# An antibody Fv against a Lactobacillaceae helix-turn-helix protein

A glutamine near the end of a helix stood out at this site: in the starting complex, the antibody's light chain hydrogen-bonded to it and packed against it. The target was a helix-turn-helix domain-containing protein from Lactobacillaceae, possibly a single domain of it. All structures and binding outcomes here were computed, and none was measured in an assay.

Target sequence: MTHLNDITTDTNVSTRSKGSHLTIDDRVKISVLKELEYSNRMIAQYIGVAHGTIDREIKRGMVTKMSKQSNNGKVYCYYKEYYDPYTAQERHEK

Starting Fv: VH: QVQLQQWGAGLLKPSETLSLTCAVYGGSLSNYIYSWIRQPPGKGLEWIGEILGLRNTMYNPSLKSRVTMSVDTSKNQFSLKVSSVTAADTAVYFCARGDVKVGGMDVWGKGTTVTVSS VL: QSVLTQPPSASGTPGQRVSISCSGSSSILGNRLVWWYQQLPGTAPKLLIFNDDKRPSGVPDRFSGSKSGTSASLAISGLRSEDEADYYCAALGSSFSGWVFGTGTKVTVL

Predicted structure:
């Protein structure tokens, strides 16, 4: 994993430019912040992009997985949606 | 009622490694963002870094070459190390929690005074 | 590097209104939210305002925040002696710098 702070120590790094592509490191951070239940607005603040960029990114990376849960010895199946940063990266590159 | 308690060595010599620990009571580490902030005597606040979701670290670029943060999930603690200290590292060091509802640092430790001798 | 600039001091008499500015570049404050922290003497900072103008539970409504363009402001109405403290604005920088604190303002109650 590459820290974006490493980029700023090279003296030529500036704030994220308008229209910059999200990196895989950005997407991993987005996934962590989504798991922590931060709003898309707050995630945009952390990543340094516009709110709409995060909205589109979450939609791009949404996946559905079947989950199993055991309760009192019985297994229940249900579907959940998750943001997957690697799927989002792949879909963006097409 | 989340509480943060912090401790560590308060007096260091130049070139030593600063090591501070913050314990979280009343909540899980994995649900929040945890930070270290310092304040030199008579000066303002400087963010050192944070841990997002136990594994993602972000550090202040001015400090990153000397800073390491880590987590001990079995003890519900997170830690700060600052290597190669100098007098410029003399400060009160605070740990803090970022609550999703407010997006900022809403719970703070009481601070640990660290002095680096000359 | 300069990020968030505040006046070094502000003062007022009890009952007056004191305002504190927080200025930054468009890359830091243009589309970003601002937080405010109060630090009473000898204590840790306490979150006072989040998301420009929201108060956490327990913060009196005489504290208010606002933001316009690249400038944010904290106002303390009905100034009280216990409001004598240092006040810091803060914002998330880009993913390159994390949290940025303002230079701080000492409020003195005359």
């Amino acid at each position: 994993m590459t820290h974006l702070n490493d980029i700023t120590t090279d003296t030529n790094v500036s704030t994220r430019s308008k229209g910059s592509h999200l990196t895989i490191d950005d997407r991993v951070k987005i996934s962590v912040l989504k798991e922590l239940e931060y709003s898309n607005r707050m995630i945009a603040q952390y990543i340094g992009v516009a709110h709409g960029t995060i909205d589109r990114e979450i939609k791009r990376g949404m996946v559905t997985k079947m989950s199993k849960q055991s309760n009192n010895g019985k297994v229940y199946c249900y579907y959940k949606e998750y943001y997957d940063p690697y799927t989002a990266q792949e879909r963006h590159e097409k | 009622q989340v509480q943060l308690q912090q401790w560590g060595a308060g007096l260091l010599k130049p070139s030593e490694t600063l090591s501070l620990t913050c314990a979280v009571y009343g909540g899980s580490l994995s649900n929040y963002i945890y930070s270290w902030i310092r304040q030199p005597p008579g000066k303002g606040l400087e963010w050192i870094g944070e841990i997002l979701g136990l594994r993602n670290t972000m550090y202040n670029p001015s400090l990153k070459s000397r800073v390491t943060m880590s987590v001990d999930t079995s003890k519900n603690q997170f830690s700060l190390k600052v290597s190669s200290v100098t007098a410029a590292d003399t400060a009160v060091y605070f740990c803090a929690r970022g609550d999703v509802k407010v997006g900022g640092m809403d719970v703070w430790g009481k601070g640990t005074t660290v002095t680096v001798s000359s | 590097q300069s990020v968030l600039t505040q006046p070094p001091s502000a003062s007022g008499t009890p009952g007056q209104r004191v305002s504190i500015s927080c200025s930054g570049s468009s890359s830091i404050l243009g589309n970003r939210l601002v937080w405010w922290y109060q630090q009473l003497p000898g204590t840790a900072p306490k979150l006072l305002i989040f998301n420009d103008d929201k108060r956490p539970s327990g913060v009196p409504d005489r504290f208010s925040g606002s933001k316009s363009g690249t400038s944010a402001s904290l106002a303390i109405s009905g100034l009280r002696s216990e409001d004598e403290a240092d006040y810091y604005c803060a914002a998330l920088g880009s993913s390159f710098s994390g949290w940025v604190f303002g230079t701080g303002t000492k409020v003195t109650v005359l």

Numbering is sequential along each chain and follows no antibody scheme. Binder residues are labelled heavy or light.

The glutamine, target Q45, lay against light R32, L33 and L92. Heavy I33, L52 and V100 covered a neighbouring patch formed by target L33, L36, Y38 and Y46, while CDR-L3 reached the loop around target T15.

## CDR-H2 and target K29

Step 1 made heavy M58D in the starting Fv, where the methionine only grazed target K29. Predicted affinity rose, and the variant became the working design. In a shifted pose, the aspartate lay against K29 and formed a salt bridge with it. Giving the lysine an oppositely charged partner probably explained the gain.

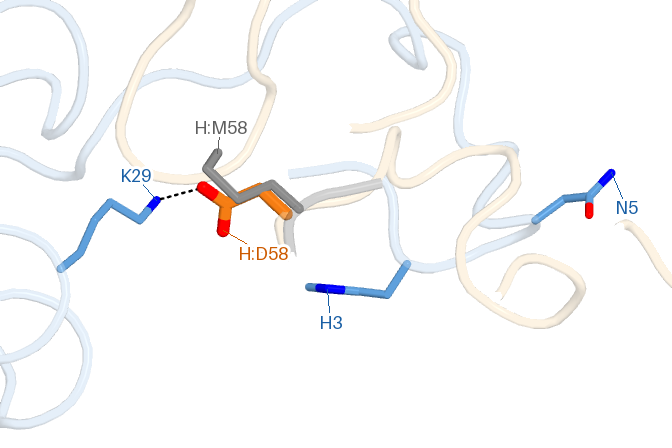
Heavy M58D is shown with target H3, N5 and K29, with the old side chain in gray, the new one in orange and target residues in blue. Each close-up shows one of several predicted models, with close polar atoms joined by dashes; some don't hold up in repeat predictions, and the text doesn't count them.

## The light chain beside the target's loops

Step 2 tried light S27Q, replacing a CDR-L1 serine that rested on target T15. The substitution was predicted to be tolerated, but it was not kept. The glutamine brushed target N9 and N12 instead, apparently trading one minor contact for others of similar worth.

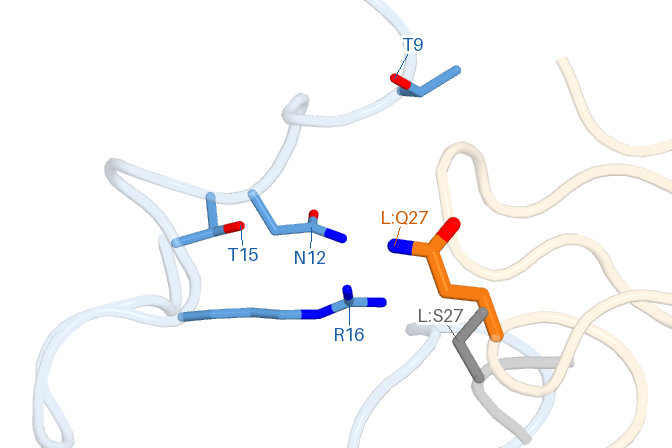
Light S27Q is shown with target T9, N12, T15 and R16.

In step 3, light S95D changed a CDR-L3 serine in glancing contact with target R16, K29, Y46, I47 and G48. Predicted affinity fell, so the serine stayed. The pose moved, leaving the aspartate just within reach of R16, while light S97 gained packing and a hydrogen bond with K29. A carboxylate is costly to strip of water, and this one may have lacked a partner to repay that cost.

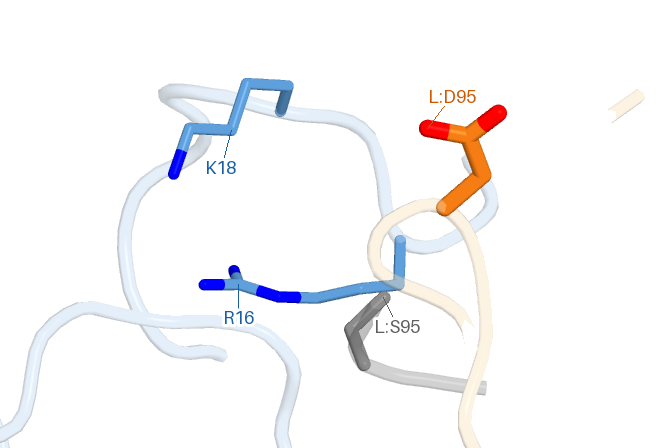
Light S95D is shown with target R16 and K18, with the previous binder overlaid on the new pose.

## CDR-H1 near target L36

Step 4 introduced heavy N31R at an asparagine that skimmed target L36. This was expected to enhance affinity and joined the working design. The arginine also only skimmed L36, while elsewhere light F96 settled against target D25 and light S27 left target T15. These contacts offered no clear explanation for the gain.

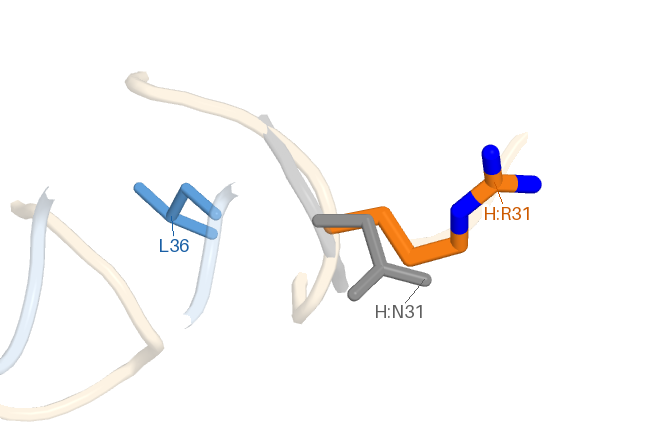
Heavy N31R is shown beside target L36.

## CDR-L3 between target D26 and I47

Step 5 made light S95V. By now the serine hydrogen-bonded to target D26 and lay against target I47, and its backbone bonded to target K29 and to the backbone of I47. Predicted affinity was about the same, and the working design stood. In an altered pose the valine grazed target S14 and T15, and light F96 left target D25. A new hydrogen bond from light S97 to K29 may have offset some of the losses.

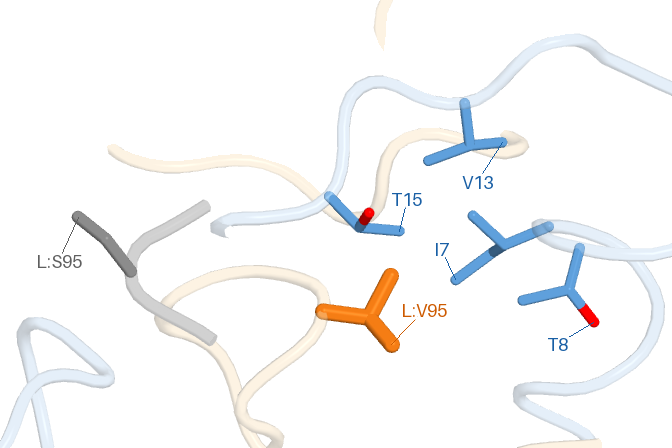
Light S95V is shown with target I7, T8, V13 and T15, with the previous binder overlaid on the new pose.

Light S95R, in step 6, replaced the same serine between target D26 and I47. It was predicted to be tolerated, without a gain to carry forward. The pose shifted and light F96 again left target D25, but the arginine formed a salt bridge with D26 and a hydrogen bond to the backbone of target H21. These plausibly stood in for the serine's bonds.

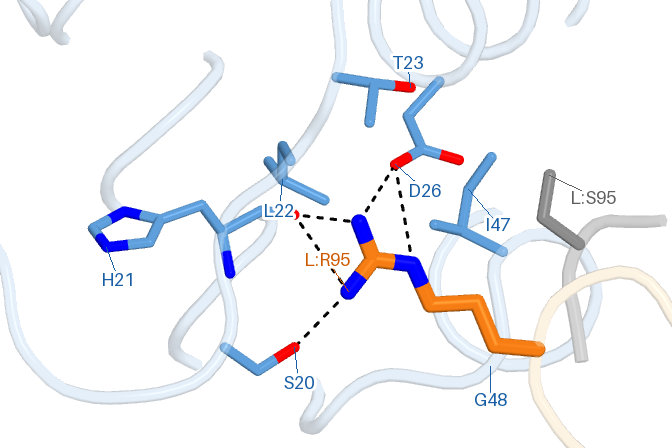
Light S95R is shown among target residues including H21, D26, I47 and G48.

Step 7 applied light S95D to the current working design, with its serine bonded to target D26, K29 and I47. Predicted affinity was lower, and the substitution was dropped. The aspartate only brushed target S14, T15 and R16, while light S97 bonded to K29 and light F96 left target D25. Valine had caused similar contact changes at no cost, which suggested that the problem was negative charge near the acidic D25 and D26.

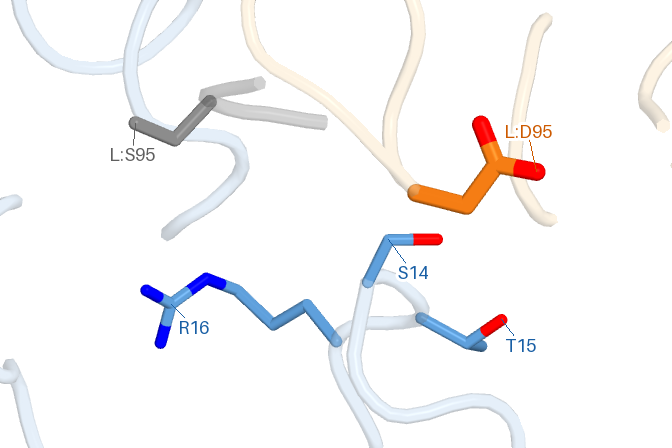
Light S95D is shown with target S14, T15 and R16, with the previous binder overlaid on the new pose.

## The light chain around target Q45 and T15

Step 8 tried light R32I in CDR-L1, where the arginine hydrogen-bonded to the backbone of target Q45. Predicted affinity fell sharply, and the arginine was retained. The isoleucine rested on Q45 without that bond, and the pose changed. Light L92 gained packing with target M42, but heavy I33 lost its packing with target Y46, heavy D58 its packing with target K29, and light S95 its bond to target D26. The long, basic side chain may have helped to orient the whole Fv.

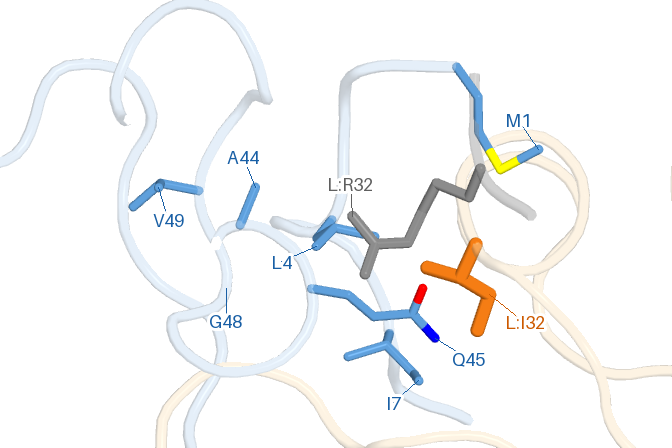
Light R32I is shown among target residues including A44, Q45, G48 and V49.

In step 9, light S97N replaced a CDR-L3 serine that lightly touched target T15. Predicted affinity held level, leaving the working design as it was. The asparagine found no lasting contact, and the links from light S95 to target D26 and from light F96 to target D25 disappeared. Neither link therefore seemed essential.

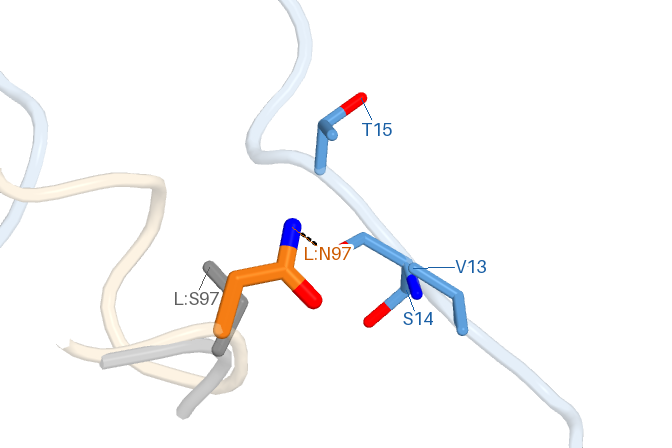
Light S97N is shown with target V13, S14 and T15, with the previous binder overlaid on the new pose.

Step 10 made light G93L at a glycine in faint contact with target Q45, Y46 and G48. It was predicted to be severely damaging and was set aside. The leucine lay against target V13 in a shifted pose, with light S95 losing its hold on target D26 and I47 and heavy D58 its packing with target K29. The original pose probably had no room for leucine, or the loop needed glycine's backbone freedom.

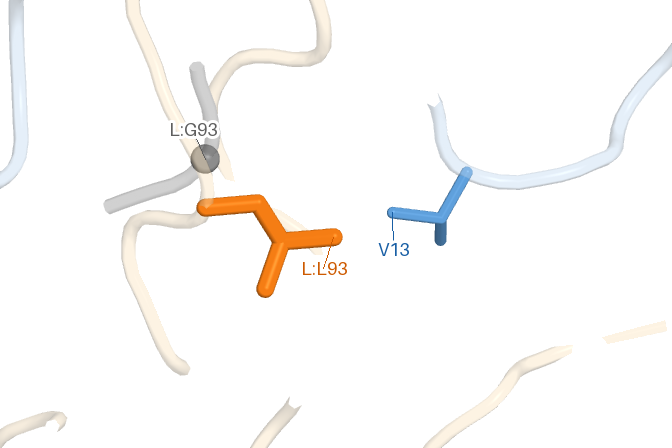
Light G93L is shown beside target V13.

Next door, step 11 introduced light L92M, where the leucine sat against target Q45 and Y46. Predicted affinity was far lower, so the leucine remained. The methionine kept both partners and added target M42. Heavy L52 also met target K29, and light S97 and V100 met target S14 and V13, respectively. The added contacts did not explain the loss, though leucine's branched shape may have fitted better than flexible methionine.

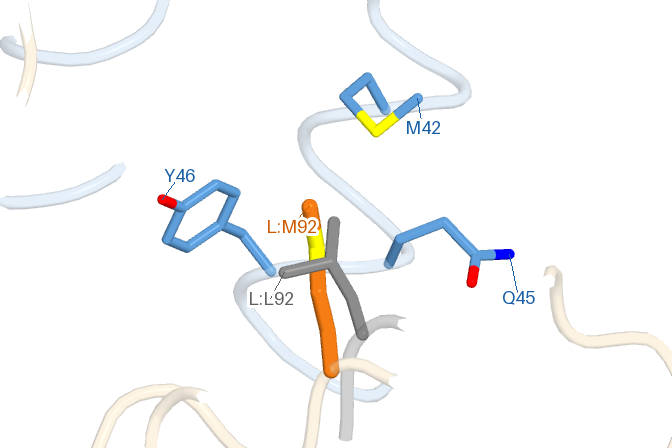
Light L92M is shown with target M42, Q45 and Y46.

## CDR-H2 and target V32

Step 12 tried heavy N56I at an asparagine that rested on target V32. The substitution was predicted to be advantageous and entered the working design. The isoleucine covered both V32 and target K29, while heavy D58 gave up its packing with K29 but kept the salt bridge. A nonpolar side chain likely suited the valine and the lysine's hydrocarbon stem better than an amide did.

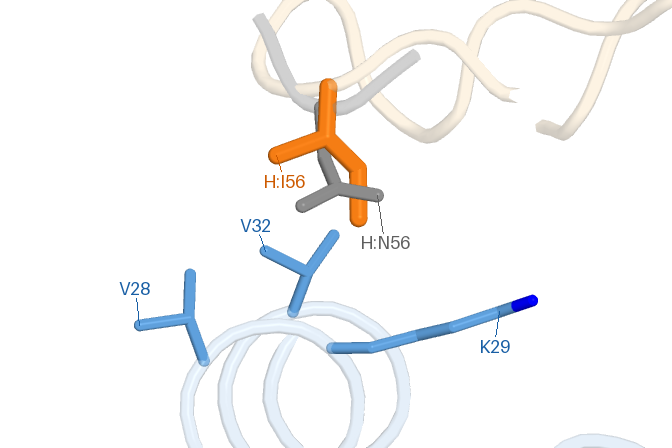
Heavy N56I is shown with target V28, K29 and V32.

## Across CDR-L1 and CDR-L3

In step 13, light R32K replaced the arginine bonded to the backbone of target Q45. Predicted affinity was essentially unchanged, and the lysine was not adopted. It only grazed Q45 and target G48, while heavy D58 regained its packing with target K29. Set beside the isoleucine result, this suggested that positive charge mattered more than the hydrogen bond.

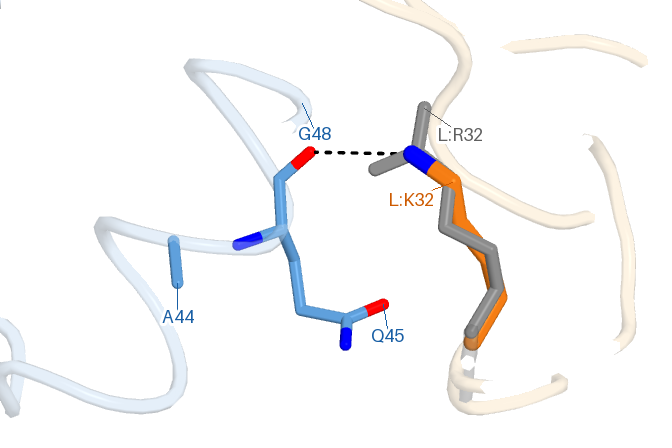
Light R32K is shown with target A44, Q45 and G48.

Step 14 made light S97D at a serine that now had no consistent target contact. It was expected neither to enhance nor to reduce affinity, and it was not kept. The aspartate brushed target S14, and heavy R31 lost a hydrogen bond it had by then formed to the backbone of target E35. As with asparagine, light position 97 seemed too peripheral to matter much.

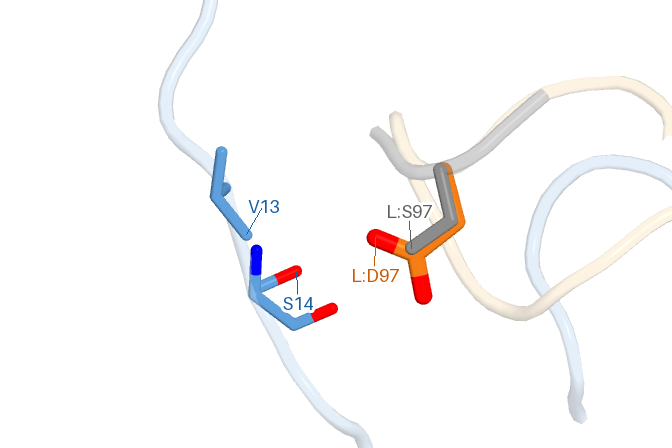
Light S97D is shown with target V13 and S14.

Light S95W, in step 15, replaced the serine bonded to target D26 and I47. Predicted affinity stayed about level, and the working design was unchanged. The pose adjusted so that the tryptophan's backbone bonded to that of target R16, and the backbone of heavy G103 bonded to target Y46. The interface apparently absorbed the bulk by finding other partners.

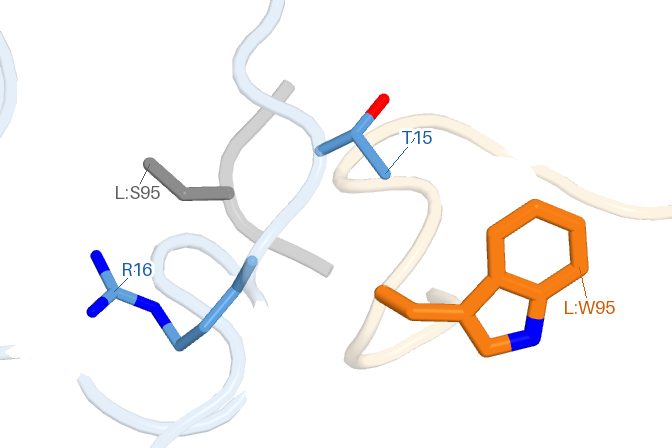
Light S95W is shown with target T15 and R16.

Step 16 tried light F96Q, removing a ring that lay against target D25. The substitution was predicted to be tolerated but was not carried forward. The pose shifted, and the glutamine had no stable partner on the target. The ring's contact with an acidic residue had probably contributed little.

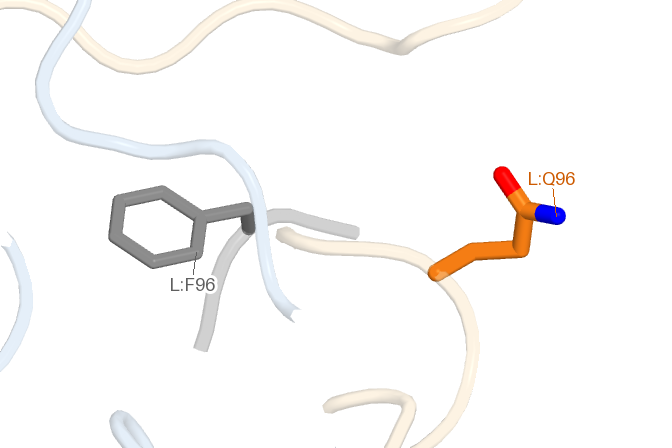
Light F96Q is shown with no target residue close enough to be drawn.

Step 17 introduced light R32E in place of the arginine that bonded to the backbone of target Q45. It was expected to reduce affinity greatly and was discarded. The glutamate still lay against Q45 and hydrogen-bonded to it, but the pose moved and heavy R31 lost its bond to target E35. Q45 lay near a helix's C-terminal end, where backbone carbonyls tend to favor positive charge. That could explain why arginine and lysine served while isoleucine and glutamate did not.

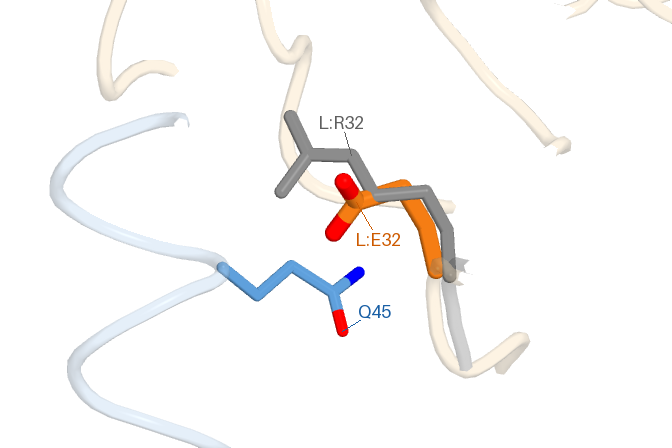
Light R32E is shown beside target Q45.

## The interface as a whole

The best design carried heavy N31R/N56I/M58D with the starting light chain. Its predicted affinity was far higher than that of the starting Fv, and its interface was modelled with moderate confidence.

Best design: VH: QVQLQQWGAGLLKPSETLSLTCAVYGGSLSRYIYSWIRQPPGKGLEWIGEILGLRITDYNPSLKSRVTMSVDTSKNQFSLKVSSVTAADTAVYFCARGDVKVGGMDVWGKGTTVTVSS VL: QSVLTQPPSASGTPGQRVSISCSGSSSILGNRLVWWYQQLPGTAPKLLIFNDDKRPSGVPDRFSGSKSGTSASLAISGLRSEDEADYYCAALGSSFSGWVFGTGTKVTVL

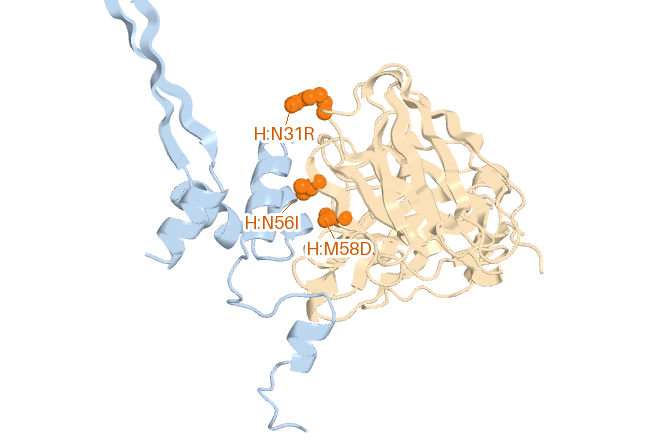
The whole complex is shown with the target in pale blue, the binder in pale orange and the side chains of heavy N31R/N56I/M58D as orange spheres.

On the heavy chain, the predictions favored matched charges around a nonpolar patch: an acid at heavy 58 for target K29, a branched hydrophobic residue at heavy 56 for target K29 and V32, and arginine at heavy 31. In the best design, that arginine formed a salt bridge with target E37 and bonded to the backbone of target E35, although neither contact was evident when it was introduced. Heavy R55 paired with E35, and heavy I33, L52 and V100 still covered the target's leucines and tyrosines, but these positions were never varied.

Around target Q45, the predictions favored a basic residue at light 32, glycine at light 93 and leucine at light 92. Light 27, 96 and 97 accepted the substitutions tried, and light 95 accepted valine, arginine and tryptophan, all without gain. The substitutions to avoid, by these predictions, were isoleucine or glutamate at light 32, leucine at light 93, methionine at light 92 and aspartate at light 95.